# Design review: a minibinder for a Gloeobacter periplasmic protein

This site posed a problem of mixed chemistry: its helices set arginines among leucines, so a binder had to accommodate positive charge beside nonpolar surface. The target was the Gloeobacter P pilus assembly/Cpx signaling pathway, periplasmic inhibitor/zinc-resistance associated protein.

Target sequence: MCNFKLLLLVTLSWCSSFALAFAQTPPESLDLRGLNLTPDQRSQLQDIRREDQQSAAPIRDGLNTQLNQLRDLYTSDAPDEQVRSQYDRMQVYRQRLERARFDNLMHIRGVLTLEQRAQLRSQFGQRRRTNFSFARP

Starting 94-residue minibinder: DDEFDFSEEELAGMSPPERRFVKSTQEFVRAIRRKASPEKIEKLKFDMLFSLDGFQNYLDEEAVRDIFAQDAFKILFPAARKLADKALKLAEKA

The predicted pose of the binder on its target:
């Protein structure tokens, strides 16, 4: 006969391990501090930053528009189907923005040396839980 | 009271991307005020701007994950942008 007390302890330990693994997702952006970037690399990355922001700006604006429409429909008397359709439209813009971020990561990667890329690996799995904070004044 | 000073309580309440941006801005401003080398100031300016982009990306994800976070994005990122602009103006006058 399996001991219910032992079974409960095993499941609680498993849930705790799963929660910790979930909390260690990759960081949302790279931290390039400590890579000993040369002035030439920094100049190239600043150019990449400018170009990537220009391409992402209209996608971000579109996402914000879709989110505002979703919020309006959710709080209205709109049919459920209409709210769900607007959620799907918003997700198209979210996917475009995520793709733009990945393209930015690829452009950054192209500037880095192999050794610098290897140093970034230490950032994977160090993501902490975050509390959302509101703006100051 | 310095607009670049944040209490430990304020810093503890920030998300990691926000805190990284604020701390990198403080380092940049301190280097300007100490009249550090042009190379160090340029490096810290790069670090601040790159962390600002990271904070923006974080806020984009939060807005999708929590559809009621609209006001936080509308408030937090403009405030962060203003802080960065003030630091850049300080660097131009230095």
């Amino acid at each position: 006969m399996c001991n219910f007390k032992l079974l409960l302890l095993v499941t609680l330990s498993w849930c705790s391990s799963f929660a910790l693994a979930f909390a260690q997702t990759p960081p949302e952006s790279l931290d390039l501090r400590g890579l000993n970037l040369t002035p030439d690399q920094r100049s190239q990355l600043q150019d990449i930053r400018r170009e990537d922001q220009q391409s992402a700006a209209p996608i971000r604006d579109g996402l914000n528009t879709q989110l505002n429409q979703l919020r309006d429909l959710y709080t209205s008397d709109a049919p459920d189907e209409q709210v769900r359709s607007q959620y799907d439209r918003m997700q198209v813009y979210r996917q475009r923005l995520e793709r733009a971020r990945f393209d930015n990561l690829m452009h950054i990667r192209g500037v880095l040396t192999l050794e610098q890329r290897a140093q970034l690996r230490s950032q994977f799995g160090q993501r902490r839980r975050t509390n959302f904070s509101f703006a100051r004044p | 009271d310095d607009e670049f000073d944040f209490s430990e309580e304020e810093l503890a309440g920030m998300s990691p991307p926000e805190r990284r941006f604020v701390k990198s801005t403080q380092e940049f401003v301190r280097a300007i005020r100490r009249k550090a080398s042009p190379e160090k100031i340029e490096k810290l300016k790069f670090d601040m701007l790159f962390s600002l982009d990271g904070f923006q990306n974080y806020l984009d994800e939060e807005a999708v994950r929590d559809i009621f976070a609209q006001d936080a994005f509308k408030i937090l990122f403009p405030a962060a942008r203003k802080l960065a602009d003030k630091a850049l103006k300080l660097a131009e006058k230095a």

All structures and binding effects were computed, and experiments might show otherwise. Each step mutated the working design, the best binder so far, and was judged against it.

## 1. p.Asp53Ser/p.Leu76Ile

Binder Asp53 formed a salt bridge with target Arg49 and a hydrogen bond with Gln53; Leu76 lay against target residues 132–134. According to the structural model, the mutations decreased binding. No reliable pose emerged, though losing the salt bridge was a plausible cause.

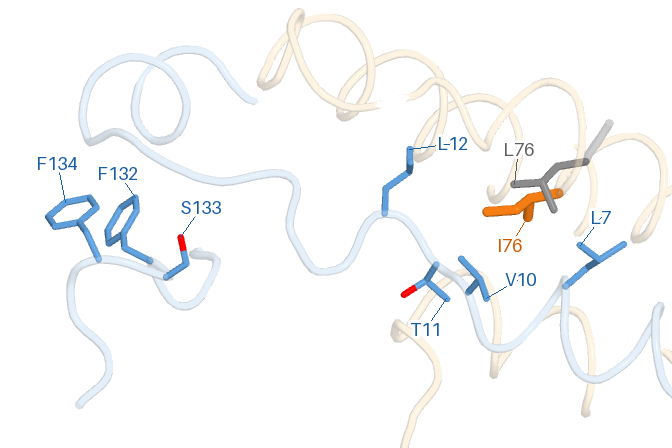
The p.Leu76Ile site near target Thr11 and Phe132, with the old side chain gray, the new orange and target residues blue. The close-ups each come from a single predicted structure, whose polar contacts are dashed; the discussion ignores those that don't recur across predictions.

## 2. p.Glu3Asn/p.Gln56Thr

Binder Glu3 grazed target Arg136, and Gln56 rested on target Arg60. With both altered, the predicted grip loosened. The pose was uncertain; beta-branched threonine may have suited binder helix 3 poorly.

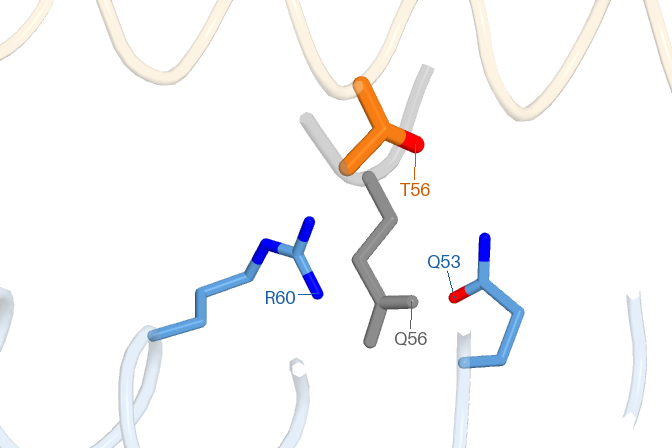
The p.Gln56Thr site with target Gln53 and Arg60.

## 3. p.Glu18Asp/p.Gln56Tyr

Binder Glu18 brushed target Ser133 and Phe134, while Gln56 met target Arg60. Once these mutations were in, predicted affinity was far lower. Contacts could not be assigned, but this step and the last suggested that position 56 preferred slender, flexible glutamine.

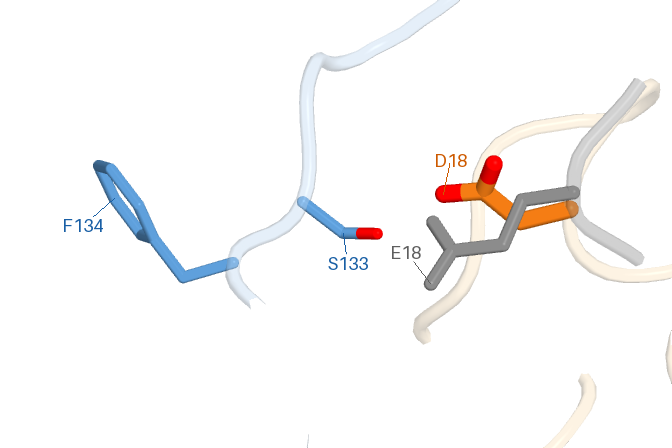
The p.Glu18Asp variant laid onto the earlier pose, beside target Ser133 and Phe134.

## 4. p.Tyr58Leu/p.Glu61Asp

Binder Tyr58 hydrogen-bonded to target Thr130 and touched Phe132; Glu61 paired with target Arg101. In this binder, the mutations reduced predicted binding. Asp61 kept the salt bridge and Leu58 the Phe132 contact, so the lost hydrogen bond may have mattered.

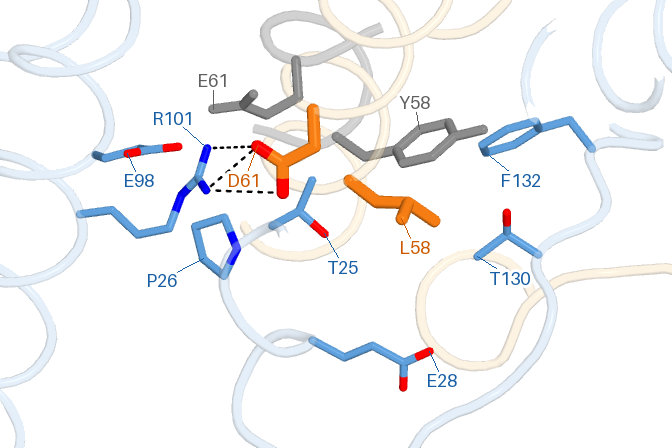
The p.Tyr58Leu/p.Glu61Asp sites with target Arg101, Thr130 and Phe132.

## 5. p.Phe50Ser/p.Asp53Tyr/p.Glu61Gln

Binder Phe50 nestled against target Leu32 and Ile108, while Asp53 and Glu61 paired with target Arg49 and Arg101, respectively. The model indicated a large decrease in binding. It gave no dependable pose; removing a hydrophobic anchor and two acids together probably cost too much.

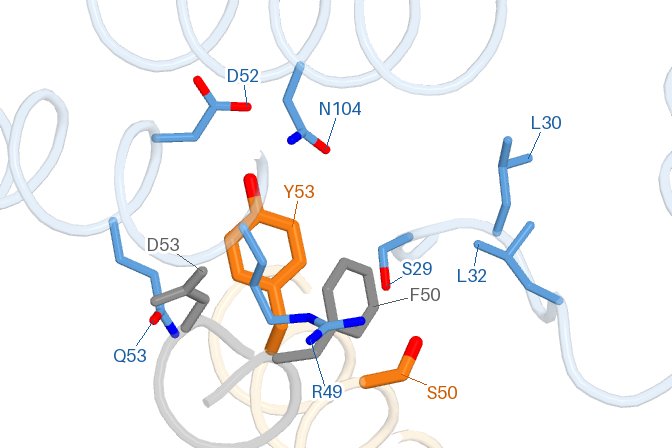
The p.Phe50Ser/p.Asp53Tyr sites with target Leu32, Arg49 and Gln53.

## 6. p.Gly13Ala/p.Asp60Glu

Binder Gly13 skimmed target Asn131 and Ser133; Asp60 bridged target Arg60 and Arg101 and touched Leu97. The changes tightened the computed grip, and both entered the working design.

Glu60 kept both salt bridges but left Leu97, and Ala13 grazed target Leu12. Binder Asn57 and Lys74 gained hydrogen bonds to target Arg60 and Asn68, respectively. The longer acid may have improved the fit, or alanine may have steadied helix 1.

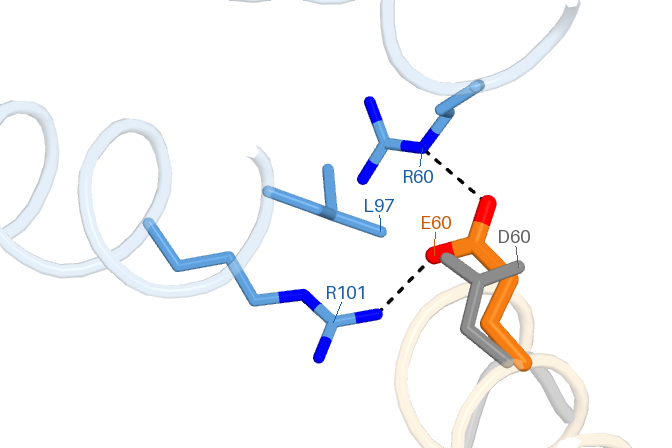
The p.Asp60Glu site with target Arg60, Leu97 and Arg101, the old binder laid onto the new pose.

## 7. p.Ser15Pro/p.Gln70Leu

Binder Ser15, in a loop, had no steady partner; Gln70, in helix 4, just reached target Asn68 and Arg71. With the mutations in place, expected affinity was higher, and both were kept.

Leu70 settled against target Leu67 and Asn68, plausibly extending the nonpolar interface. Pro15 only brushed target Leu12 but could have stiffened its loop.

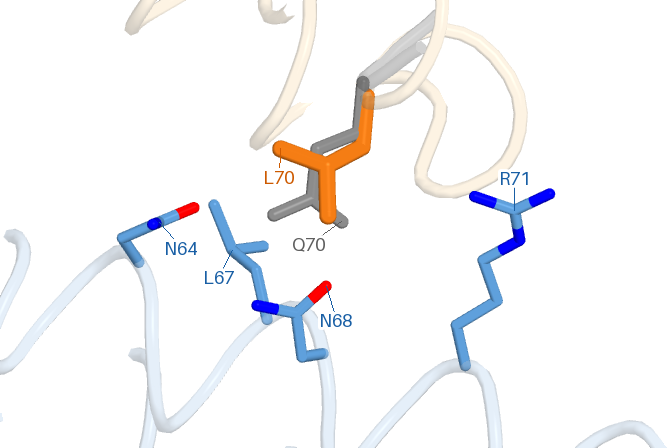
The p.Gln70Leu site with target Leu67, Asn68 and Arg71.

## 8. p.Glu10Ser/p.Phe46Arg/p.Asp71Asn

Binder Glu10 touched target Leu9, Phe46 covered target Leu32, Leu37, Arg42, Leu45 and Gln46, and Asp71 paired with target Arg71. Here the mutations sharply reduced modelled binding. The pose was unresolved, but placing arginine among leucines near Arg42 and removing a salt bridge were both likely liabilities.

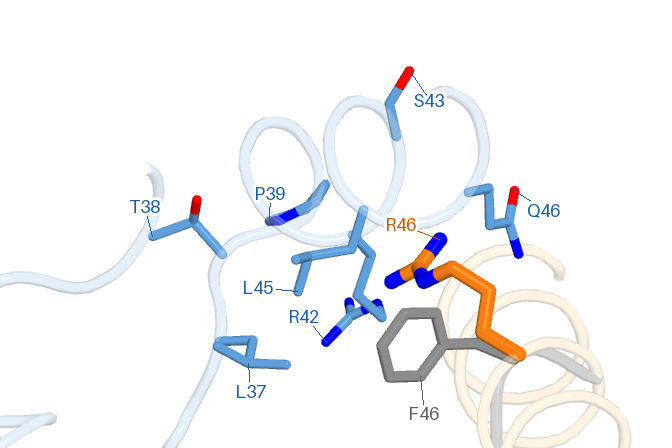
The p.Phe46Arg variant laid onto the earlier pose, beside target Leu37, Arg42 and Leu45.

## 9. p.Glu18Gln/p.Lys43Arg/p.Phe46Leu

Binder Glu18 grazed target Leu8, Lys43 leaned on target Arg42, and Phe46 occupied the leucine-rich patch. According to the model, binding increased, so all three mutations were carried forward.

Gln18 had no stable contact, Arg43 stayed on target Arg42, and Leu46 gave up target Leu32 and Leu37. Binder Glu39 gained a salt bridge to Arg42, and Phe50 regained target Ile108. The smaller leucine perhaps let helix 3 seat better.

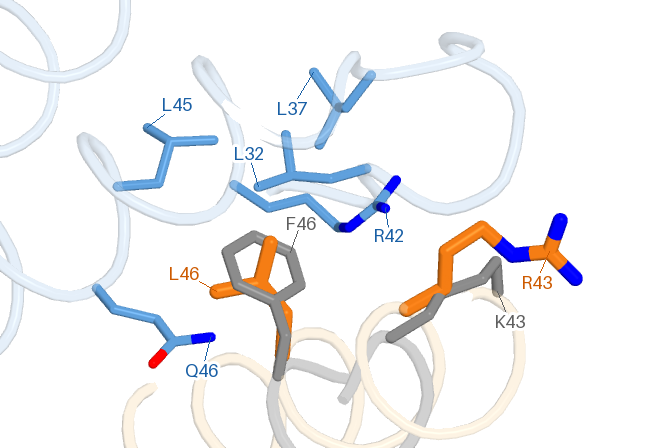
The p.Lys43Arg/p.Phe46Leu sites with target Leu32, Leu37, Arg42 and Leu45.

## 10. p.Val22His/p.Lys23Glu/p.Leu49Gln

Binder Val22 and Lys23 lacked steady target contacts; Leu49 lay along target Arg49. After these changes, the predicted grip stayed about the same, and they were not adopted. Gln49 preserved the contact, suggesting that it did not require a hydrophobic residue.

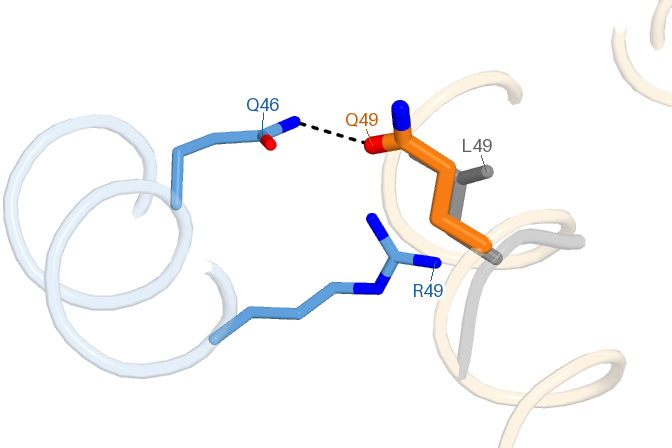
The p.Leu49Gln site with target Gln46 and Arg49.

## 11. p.Phe6Asn/p.Glu27Gln

Binder Phe6 and Glu27 lightly touched target Leu8 and Arg33, respectively. Once both were replaced, computed affinity was essentially unchanged, and the working design stood. Neither new residue held a contact, consistent with peripheral roles.

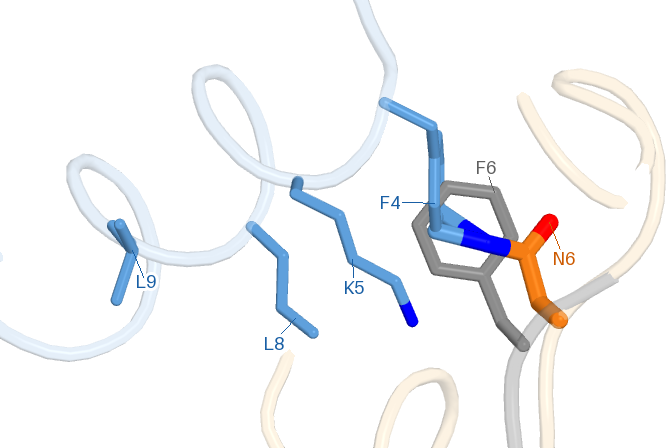
The p.Phe6Asn site with target Phe4, Leu8 and Leu9.

## 12. p.Asp66His/p.Ile67Phe

Binder Asp66 skimmed target Phe18, and Ile67 sat against target Leu70 and Tyr74. In this binder, the pair reduced predicted binding. His66 had no steady partner, while Phe67 added target Arg71 and binder Leu46 lost target Gln46. These contacts did not clearly explain the decline.

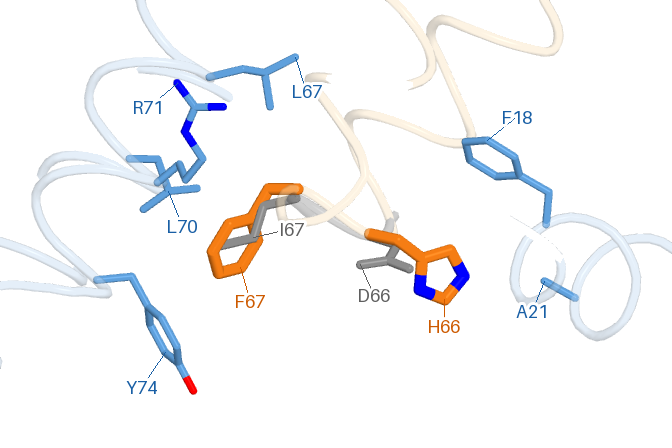
The p.Asp66His/p.Ile67Phe sites with target Phe18, Leu70, Arg71 and Tyr74.

## 13. p.Phe50Leu/p.Val64Ala

Binder Phe50 engaged target Leu32, Leu45, Arg49 and Ile108; Val64 engaged target Leu63, Leu67, Met90 and Arg94. The structural model showed decreased binding. Leu50 retained only Leu32, and Ala64 only Arg94, so the smaller side chains probably underfilled one or both patches.

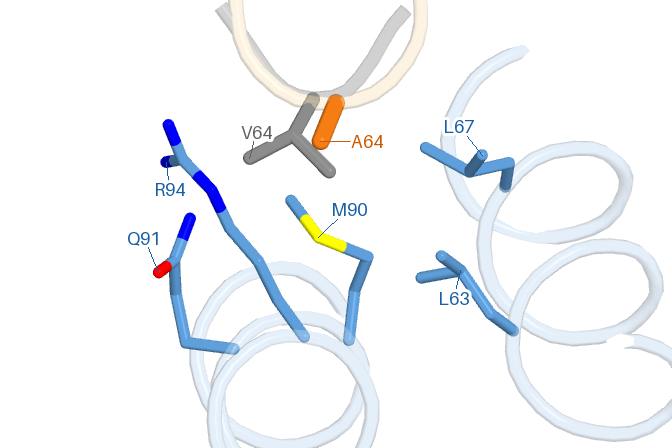
The p.Val64Ala site with target Leu63, Leu67, Met90 and Arg94.

## 14. p.Glu42Lys/p.Arg65Phe/p.Phe68Ile

Binder Glu42 brushed target Arg42 and Gln46, Arg65 grazed target Ala21 and Phe22, and Phe68 rested on target Tyr74 and Thr75. The alterations greatly loosened the predicted grip. With no trustworthy pose, repulsion from Arg42 and lost aromatic packing remained conjectures.

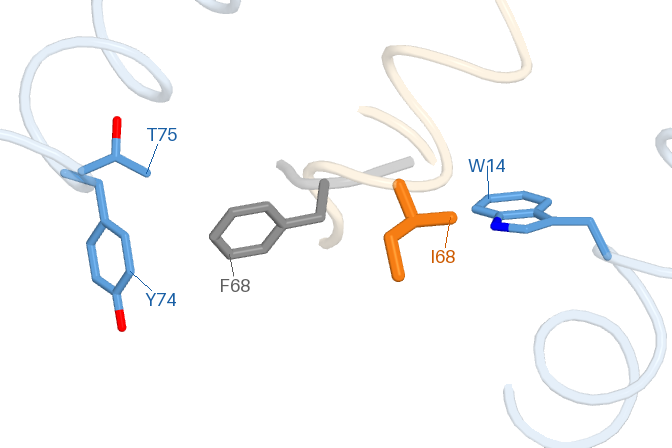
The p.Phe68Ile variant laid onto the earlier pose, beside target Trp14, Tyr74 and Thr75.

## 15. p.Glu39Asp/p.Leu46Phe

Binder Glu39 lay against target Arg42 in a salt bridge; Leu46 touched target Arg42, Leu45 and Gln46. With these mutations present, expected affinity was lower. Asp39 kept the bridge without the packing. Phe46 recovered target Leu32 and Leu37, but binder Phe50 lost target Ile108, mirroring step 9 and hinting that bulk at 46 hindered its neighbor.

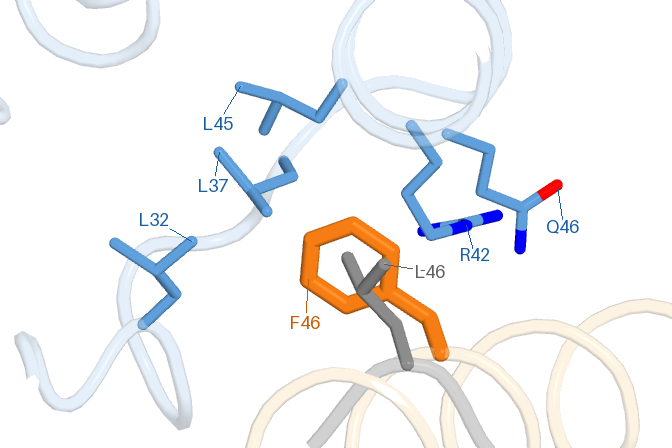
The p.Leu46Phe site with target Leu32, Leu37, Arg42 and Leu45.

## 16. p.Arg43Asp/p.Ala69Leu

Binder Arg43 leaned on target Arg42, and Ala69 just reached target Trp14 and Phe18. Here the mutations did not appreciably alter modelled binding and were not kept. Leu69 had no lasting contact. Asp43 formed a salt bridge with Arg42, its benefit perhaps offset by desolvation.

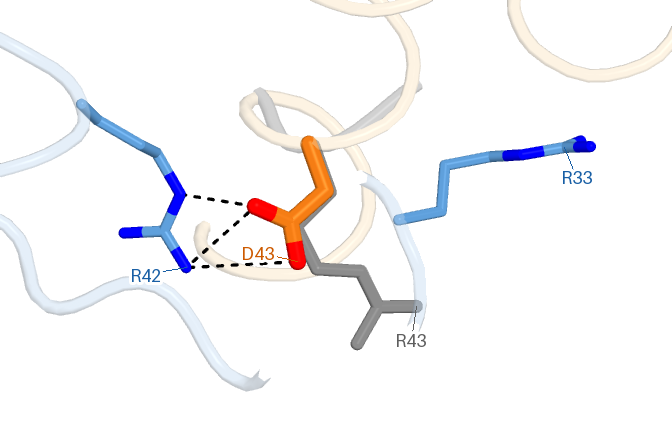
The p.Arg43Asp site with target Arg33 and Arg42.

## 17. p.Arg20Ser/p.Asp53Gln/p.Val64Leu

Binder Arg20 and Asp53 paired with target Asp31 and Arg49, respectively; Val64 occupied the patch around target Leu63. According to the model, binding decreased steeply. The pose was indeterminate, but two lost salt bridges or crowding by leucine could have contributed.

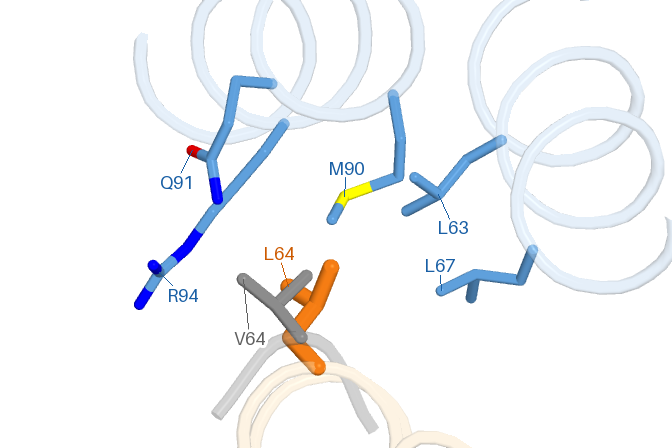
The p.Val64Leu site with target Leu63, Leu67, Met90 and Arg94.

## 18. p.Glu60Gln/p.Leu76Asn/p.Ala80Trp

Binder Glu60 bridged target Arg60 and Arg101, Leu76 touched target Thr11, and Ala80 had no regular partner. The changes left the computed grip far looser.

Gln60 traded both salt bridges for contacts with target Leu63 and Leu97 and a hydrogen bond to Asn64. Neither Asn76 nor Trp80 steadily engaged the target. The lost charge was a likely cause, though it was not isolated.

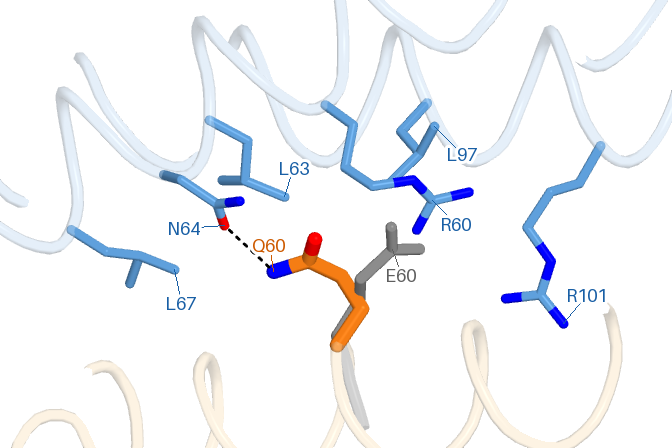
The p.Glu60Gln site with target Arg60, Asn64, Leu97 and Arg101.

## The final design and what the target wanted

The best design came from step 9 and carried p.Gly13Ala/p.Ser15Pro/p.Glu18Gln/p.Lys43Arg/p.Phe46Leu/p.Asp60Glu/p.Gln70Leu. It was predicted to bind far better than the start, with a confidently modelled interface.

Final sequence: DDEFDFSEEELAAMPPPQRRFVKSTQEFVRAIRRKASPEKIERLKLDMLFSLDGFQNYLEEEAVRDIFALDAFKILFPAARKLADKALKLAEKA

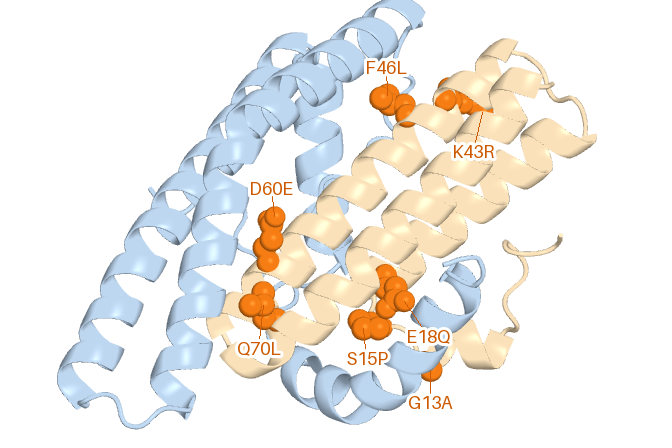
The final complex, with the target pale blue, the binder pale orange and side chains changed from the start as orange spheres.

Every step combined mutations, so preferences at single positions remained inferences. The predictions favored an interface carried by binder helices 3 and 4, with acids at 39, 53, 60, 61 and 71 facing target arginines, notably Asp53 at Arg49 and Glu60 between Arg60 and Arg101. Alongside these, they favored closely sized nonpolar binder residues: leucine at 46 and 70, phenylalanine at 50 and 68, valine at 64 and isoleucine at 67. Glutamine was preferred at 56, while binder positions 6, 22, 23, 27, 43, 49 and 69 tolerated the substitutions tried.

The predictions argued against neutralizing the binder's interface acids, putting arginine or phenylalanine at 46, shrinking Phe50 or Phe68, enlarging Ile67, or resizing Val64 in either direction.